Nanobody mutations against a bacterial glyoxalase-family protein

The target is a bacterial glyoxalase/bleomycin resistance protein/dioxygenase, possibly a single domain of it: MELGQFSVGLKVKDIIKSKEFYETLGFIIDPKCGSIADKWLVLEKGTTVIGLFEGMFEANILTFNPPDVRAIEKHLKDNGIAFDTPTQGDSGPTHCVLKDPDDNSIMFDQF

The starting binder is a nanobody of 113 residues: EVQLVESGGGVVQPGGSLRLSCVASRIIAKIFYGAWYRQTPGNQRDWLATINPRGLTTYADSVKGRFTVSRDNAKNTVYLQMNSLRPEDTALYYCRDDLLQYWGQGTLVTVSS

This is the structural model for those sequences.
């Protein structure tokens, strides 16, 4: 079962300072996602993807981009896992959101 | 705290149109995975439409072709344009950010003559 590309969405206090910090490590902003004005950014270095989100949520978010989110959802439901946001519709792009046992937020987002 | 506020509900005749708005808290919140749901008495909330941060839209079969979800990031607002309304569209309509898991309070749409 393929989980897809991983990324972490980081809660930040100052998106400009955080952007500059990760750029010092060699990360490059993905210009197709977000903006400073929208208070979110996606940064990439090789296969590593980090999202920066200023003032939006209480905690960091683990994100995967699977080829088949509905299969993942079914597998987890079959094992008794509850979802905060289930997938919607029968086909095409969708997402689901859940928490792990320690209340870390996880999103599976199929493009 | 992020809050979502729906507006634009009301009474309309069959075949009419309404546009619902969903505005996030005016200071720092963004609507990332804007979604619209509706609920009739005694039933679960039904998903209608989603617009993701990149502008990709998806729709439930029951509203496809009649409803359009859109966003205006400058206003931190997500819209639901409802056309060709039918009596079965009568419901309490909710806005939600599916990632941030915030709900609005709902706005009532009544389709009747």
């Amino acid at each position: 079962m393929e989980l897809g590309q991983f990324s972490v969405g980081l809660k930040v206090k100052d998106i400009i300072k955080s952007k500059e910090f990760y750029e010092t490590l060699g990360f490059i902003i993905d210009p197709k996602c977000g903006s400073i004005a929208d208070k979110w950014l996606v940064l990439e270095k090789g296969t590593t993807v980090i999202g920066l989100f200023e003032g939006m949520f209480e905690a960091n978010i683990l994100t995967f981009n699977p080829p088949d989110v509905r299969a993942i959802e079914k597998h987890l439901k079959d094992n008794g896992i509850a979802f905060d946001t289930p997938t919607q519709g029968d086909s095409g792009p969708t997402h689901c959101v859940l928490k792990d046992p320690d209340d870390n937020s996880i999103m599976f987002d199929q493009f | 705290e992020v809050q979502l506020v729906e507006s634009g509900g009301g009474v309309v005749q069959p075949g009419g149109s309404l546009r619902l708005s969903c505005v996030a808290s005016r200071i720092i919140a963004k609507i990332f995975y804007g979604a619209w749901y509706r609920q009739t008495p005694g039933n679960q909330r039904d998903w209608l439409a989603t617009i993701n941060p990149r502008g990709l839209t998806t729709y439930a079969d029951s509203v496809k072709g009649r409803f359009t979800v859109s966003r205006d990031n400058a206003k931190n607002t997500v819209y639901l344009q409802m056309n060709s309304l039918r009596p079965e569209d009568t419901a309490l309509y909710y806005c939600r950010d599916d990632l941030l898991q915030y709900w609005g309070q709902g706005t009532l749409v009544t389709v009747s003559s």

The site combines strands and loops. On the target's strands lie the hydrophobic W40, F53, I61, V97 and M107, along with the polar H95 and D109. Its loops supply M56, F57 and E58 in one stretch and D84, T85, Q88 and P93 in another. The nanobody meets this surface mainly through its three binding loops, CDR1, CDR2 and CDR3. Residues are numbered sequentially along each chain, with no antibody numbering scheme.

Every structure and effect described here is a computed prediction, and none has been measured. Each variant is built on, and compared with, the best design so far, called the working design.

What happens when L56F in CDR2 is combined with D98T and L99N in CDR3? Predicted binding is much weaker. In the starting design, binder L56 rests on target P93, binder D98 hydrogen-bonds to target T85 and H95, and binder L99 lies against target I61, V97 and M107. The variant has no reliable placement on the target, and the loss cannot be assigned to any one mutation.

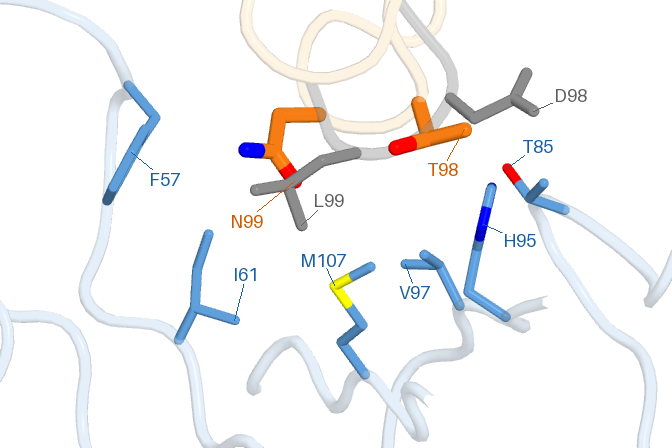
L99N and D98T, laid onto the earlier design's pose near target I61, T85, H95 and M107, with old side chains gray, new ones orange and target residues blue. Throughout, dashed lines are the polar contacts of just the one model drawn; a bond that most other predictions lack is treated as absent in the text.

How does L99K fare by itself in CDR3? It is predicted to be strongly deleterious, and no convincing complex forms. The binder's leucine sits among the greasy side chains of target I61, V97 and M107. Lysine probably fails because its charged tip would have to shed water there without gaining a partner.

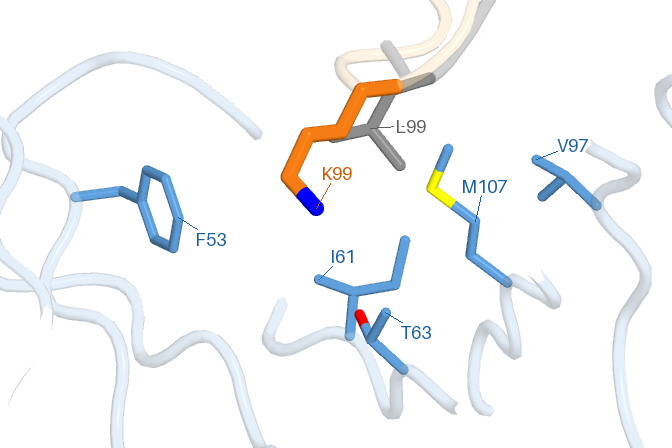
L99K with target F53, I61, V97 and M107.

And D98L, one position earlier? This mutation is expected to reduce affinity sharply, and the binding mode becomes uncertain. The binder's aspartate touches target T85 and H95, bonding to the first through its backbone and also to the histidine. Leucine is similar in size but has no side-chain oxygens, which suggests that filling the space is not enough.

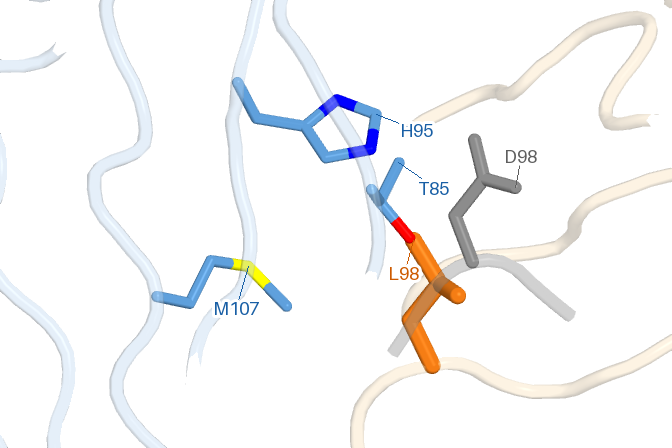
D98L with target T85, H95 and M107.

What about F32L in CDR1 together with D98Q and L99I? Predicted binding is weaker. Binder F32 originally lies against target F53, M56 and F57. Each replacement keeps some of the old character, hydrophobic at binder positions 32 and 99 and polar at 98, yet the variant finds no dependable pose. Shape may matter as well as polarity, though the three effects cannot be separated.

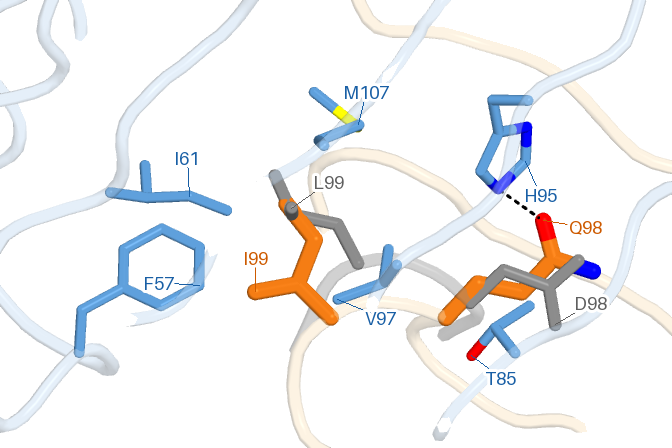
D98Q and L99I with target F57, I61, T85, H95 and M107.

What is the effect of T50P in CDR2 with R96S and L99F in CDR3? The set is predicted to be highly deleterious, leaving no trustworthy model of the complex. Binder T50 only grazes target H95, while binder R96 hydrogen-bonds to target T85 and the backbone of D84. Serine lacks that reach, proline constrains the backbone, and phenylalanine may crowd the leucine's place. Any of these could contribute.

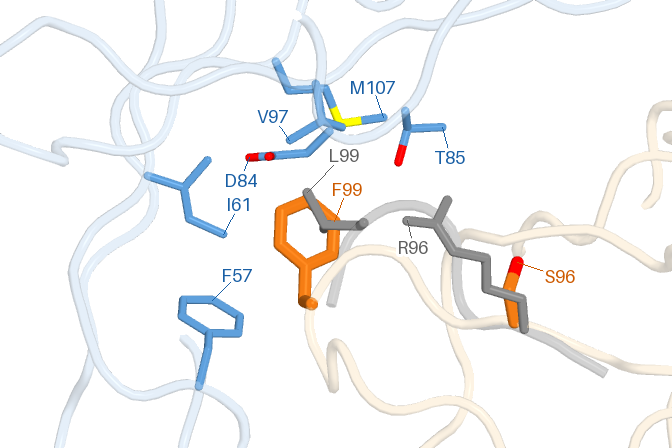
L99F and R96S, laid onto the earlier design's pose near target I61, D84, T85 and M107.

Does R54K in CDR2 make a difference? It is expected to reduce affinity greatly, and the nanobody no longer docks convincingly. The binder's arginine makes only glancing contact with target C33, and lysine keeps the positive charge, so the contacts do not explain this result.

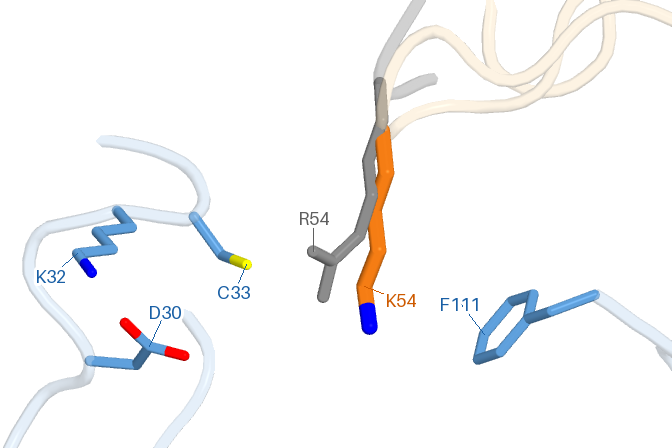
R54K with target D30, K32, C33 and F111.

Further along CDR2, what does T58D do? Predicted binding is weaker, with no well-defined pose. The binder's threonine just brushes target P93. A carboxylate may be a poor neighbor for that nonpolar ring, but so slight a contact makes the explanation tentative.

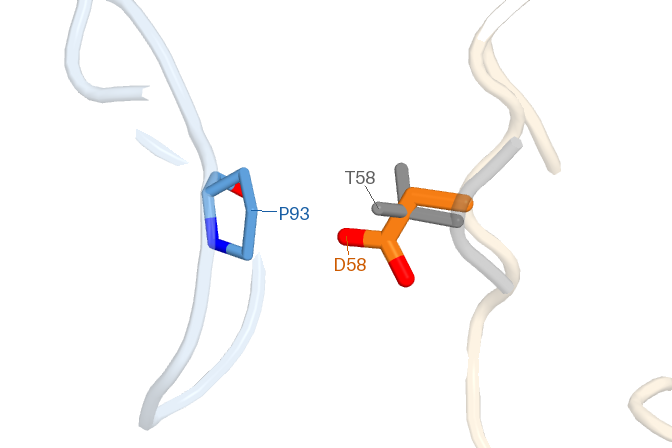
T58D beside target P93.

How does the design respond to Y33N in CDR1? The mutation is predicted to be severely deleterious. Binder Y33 lies against target H95, M107 and D109 and hydrogen-bonds to D109, whereas the variant cannot be placed with confidence. Asparagine can form hydrogen bonds too, but it probably lacks both the reach and the broad ring surface needed here.

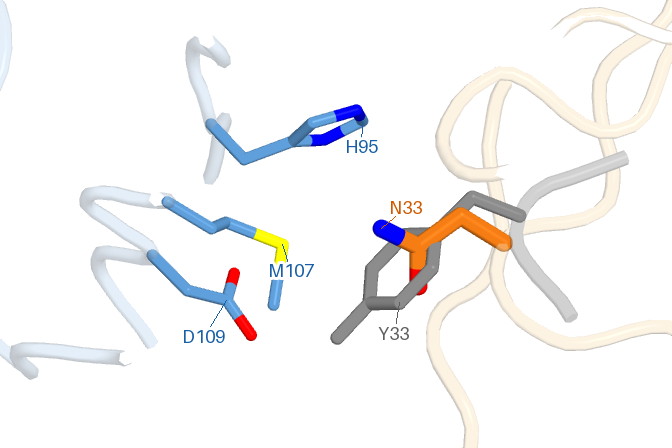
Y33N with target H95, M107 and D109.

What if P53V and L56F in CDR2 accompany L100T in CDR3? Predicted binding is far weaker, and no credible pose emerges. The original binder residues all make nonpolar contacts: P53 with target W40, L56 with target P93, and L100 with target F57. Threonine offers less nonpolar surface and the other mutations may reshape CDR2, but none is tested alone.

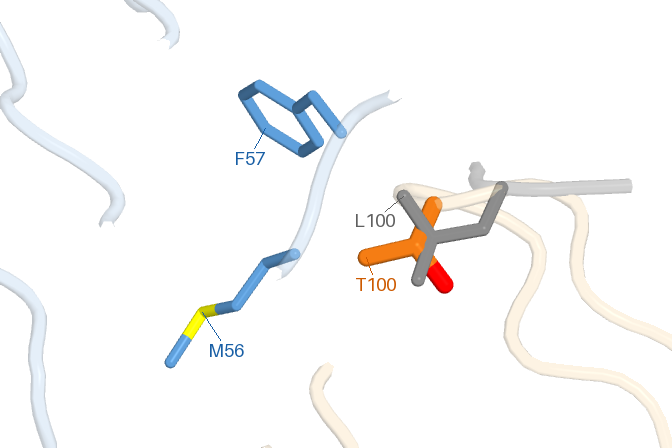
L100T with target M56 and F57.

Where does the combination of Y33P, D98N and L99F lead? It is expected to reduce affinity substantially. The binder gives up the tyrosine that reaches target D109, the negative charge beside target H95, and the leucine fitted against target I61, V97 and M107. With the pose unresolved, their shares of the loss remain unknown.

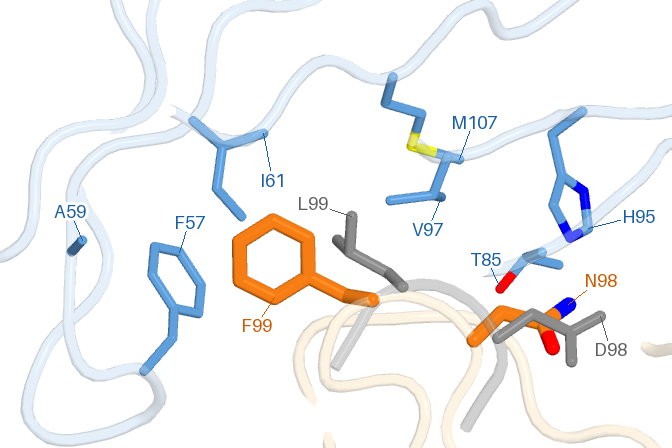
L99F and D98N, laid onto the earlier design's pose near target F57, I61, T85, H95 and M107.

What does L100F do on its own in CDR3? It is predicted to be beneficial. The binder's leucine touched target F57, while the phenylalanine lies against target F53 and E58. A larger, flat ring plausibly suits this partly aromatic surface, even though binder K30 and F32 both lose contact with target M56. L100F is carried into the working design.

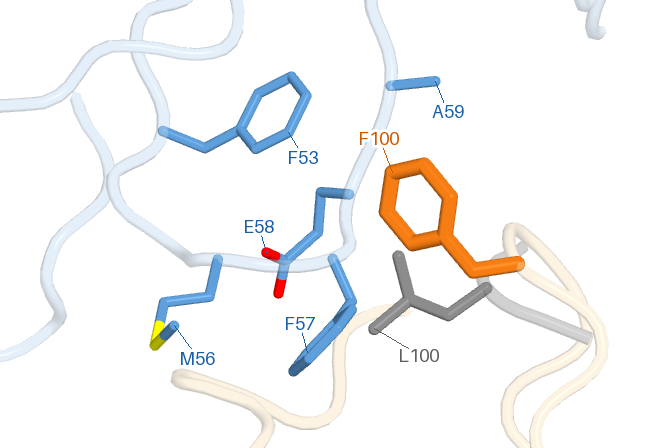
L100F with target F53, M56, F57 and E58.

On this new background, what comes of L99N? Predicted binding is much weaker. Binder L99 now rests on target I61 and M107, and with asparagine there the complex has no reliable arrangement. As with lysine, a polar group seems ill suited to this hydrophobic patch, even when it carries no charge.

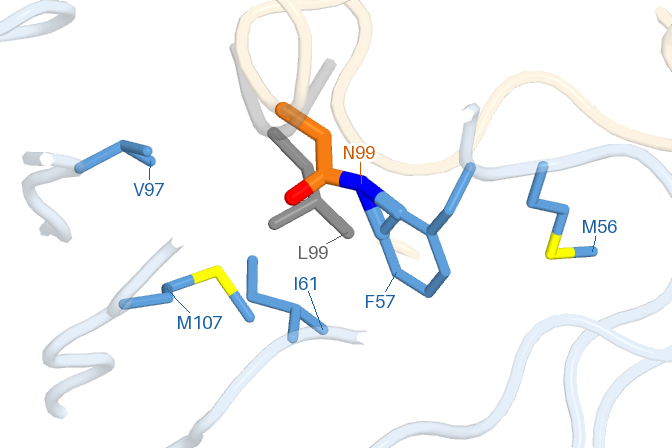
L99N with target F57, I61, V97 and M107.

How do K30H, P53M and Q101E, one in each CDR, work together? They are predicted to be strongly deleterious. Binder H30 keeps the lysine's contact with target D38, bonds to its backbone and reaches target M56. Binder M53 adds target M56 to the proline's contact with W40, and binder A29 gains a backbone hydrogen bond to target G55. However, binder F32 leaves target W40, and binder E101 puts a negative charge beside target D84, where glutamine was neutral. That repulsion may outweigh the gains, although it is not isolated.

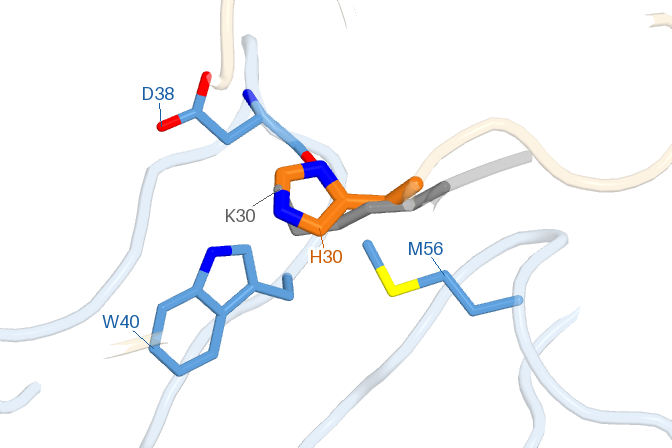
K30H with target D38, W40 and M56.

What about K30S alone in CDR1? It is predicted to be neutral. The binder's lysine leaned on target D38, whereas serine only skims target K39 and E58. The lysine's length and charge therefore appear to add little. The working design stays as it is, with K30.

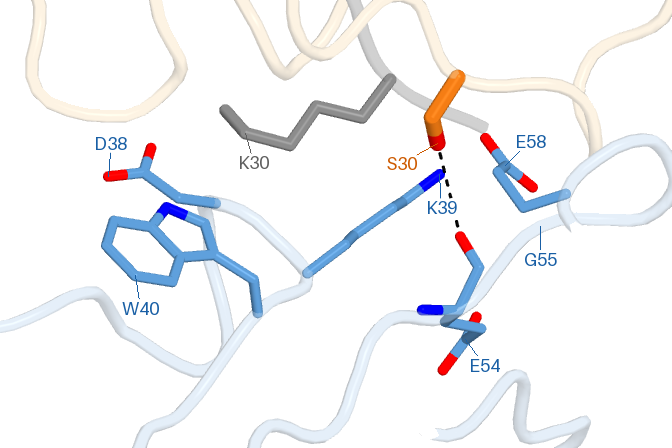
K30S with target D38, K39 and E58.

What follows from K30H and F32L in CDR1 plus T58W in CDR2? Together they are expected to enhance affinity. Binder position 30 shifts from target D38 to K39, and position 32 trades target W40 for F57 while keeping F53. Where threonine touched only target P93, binder W58 spreads over P93, T94 and H95 and hydrogen-bonds to target Q88. Binder T50 and D98 also gain bonds to Q88, and binder L56 reaches target F111.

Tryptophan's broad ring and hydrogen-bond donor offer an appealing explanation, but the credit belongs to the set. K30H and F32L each appeared in a poorer variant, which shows how little a combination reveals about its members. All three mutations join L100F in the working design.

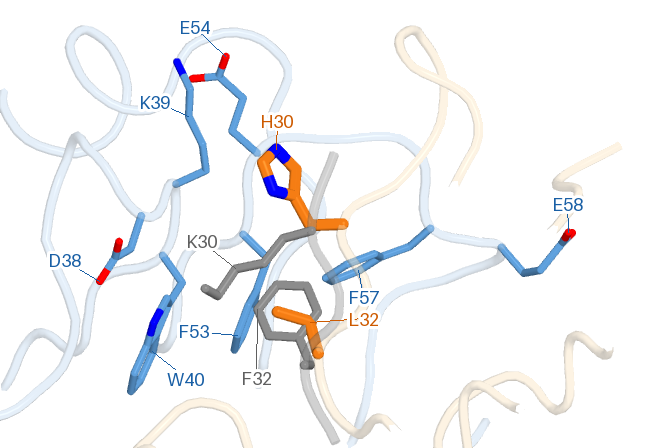
K30H and F32L with target D38, K39, W40, F53 and F57.

What does D98L do in this setting? Predicted binding is again far weaker, without a dependable pose. Binder D98 now hydrogen-bonds to target Q88 as well as H95 and T85. Leucine cannot supply side-chain hydrogen bonds, the likely reason it fares poorly on both backgrounds.

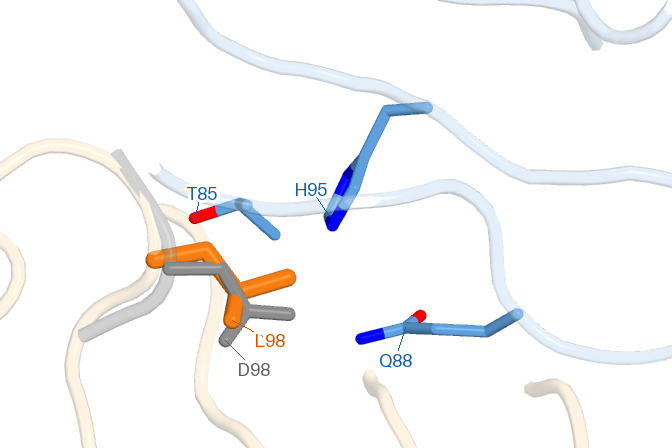
D98L, laid onto the earlier design's pose near target T85, Q88 and H95.

And R96N, nearby in CDR3? It is predicted to be highly deleterious. The binder's arginine bonds to target T85 and the backbone of D84, while asparagine makes no lasting contact, probably because it is too short. Binder F100 also loses target I61. New contacts from binder H30 to target M56, binder W47 to target Q88 and binder W58 to the backbone of target P93 do not compensate.

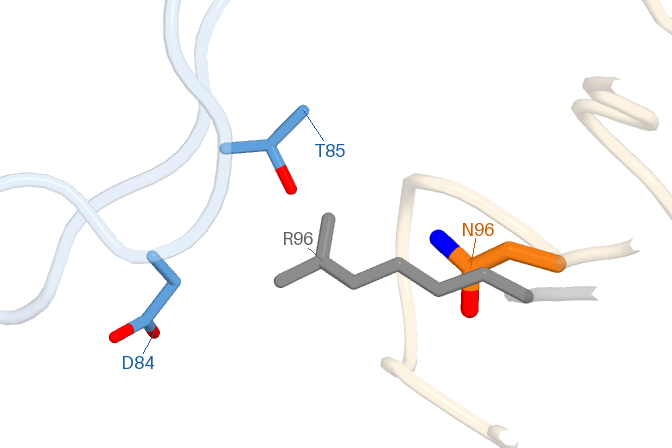
R96N with target D84 and T85.

How much does D98E change things? It is expected to reduce affinity markedly. The binder's glutamate still touches target T85 and H95 and keeps the backbone bond to T85, but the hydrogen bonds to target Q88 and H95 disappear. Binder Y37, T50 and W58 lose their bonds to Q88 as well. Since the charge is unchanged, the extra methylene apparently upsets a closely fitted polar network.

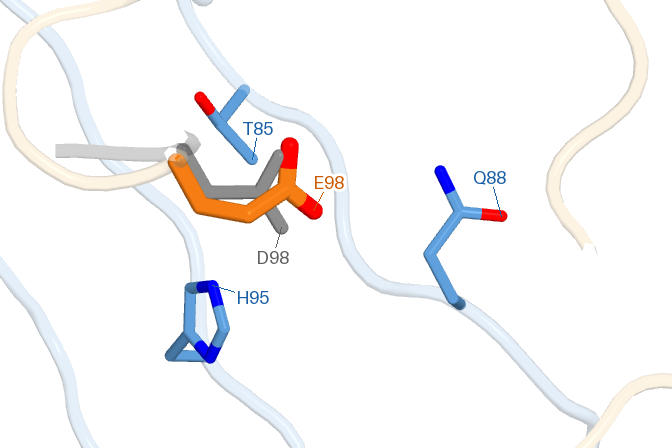
D98E with target T85, Q88 and H95.

What results from Y33E in CDR1? Predicted binding is much weaker, and the variant has no convincing pose. The binder loses the ring that covers target H95 and M107, and its hydrogen-bond partner for target D109 becomes a like charge. Since uncharged asparagine also fares badly, losing the tyrosine may be enough, with repulsion a possible extra cost.

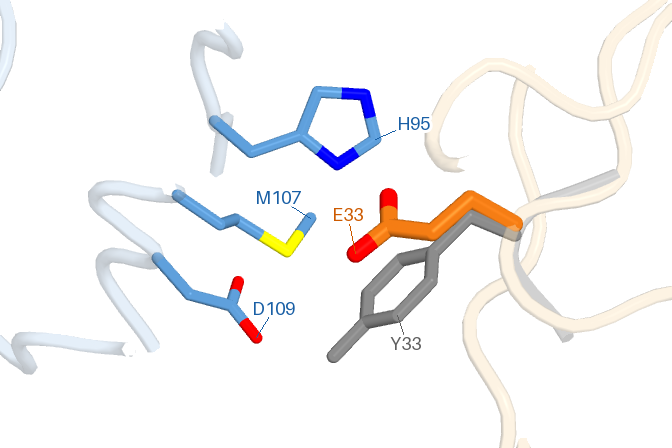
Y33E, laid onto the earlier design's pose near target H95, M107 and D109.

The best design overall carries K30H, F32L, T58W and L100F. Its predicted binding is much stronger than that of the starting nanobody, and its modelled interface is moderately confident.

Its sequence is: EVQLVESGGGVVQPGGSLRLSCVASRIIAHILYGAWYRQTPGNQRDWLATINPRGLTWYADSVKGRFTVSRDNAKNTVYLQMNSLRPEDTALYYCRDDLFQYWGQGTLVTVSS

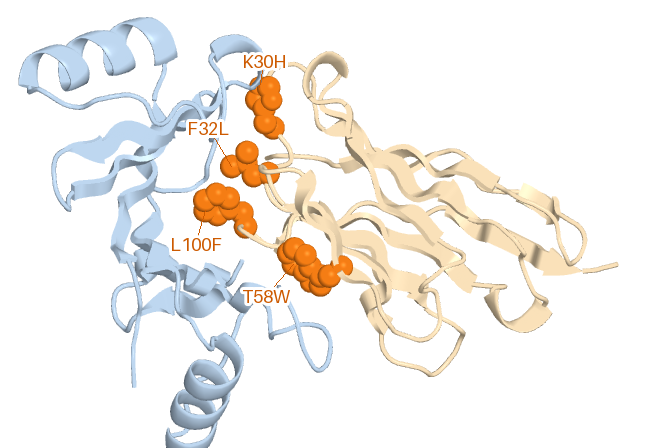
The whole final complex, with the target pale blue, the binder pale orange and the side chains that differ from the start as orange spheres.

For this target, the predictions favor a binder that pairs hydrophobic packing with precisely placed hydrogen bonds. They favor tyrosine at binder position 33 to span target H95, M107 and D109, a long arginine at 96 to reach target D84 and T85, and a short aspartate at 98 beside target Q88 and H95. Leucine at binder position 99 suits target I61 and M107, and an aromatic ring at 100 suits the surface around target F57 and E58. Tryptophan at binder position 58, near target Q88 and P93, is favored in company with H30 and L32. Binder position 30 appears tolerant, whereas R54 is worth keeping for reasons that remain unclear.

The predictions disfavor polar side chains at binder position 99, a longer or nonpolar one at 98, a short one at 96, and loss of the ring at 33. They also argue against aspartate at binder position 58 and, less certainly, a negative charge facing target D84. Even mutations that preserve charge can be costly here, so reach and shape deserve as much attention as chemical class.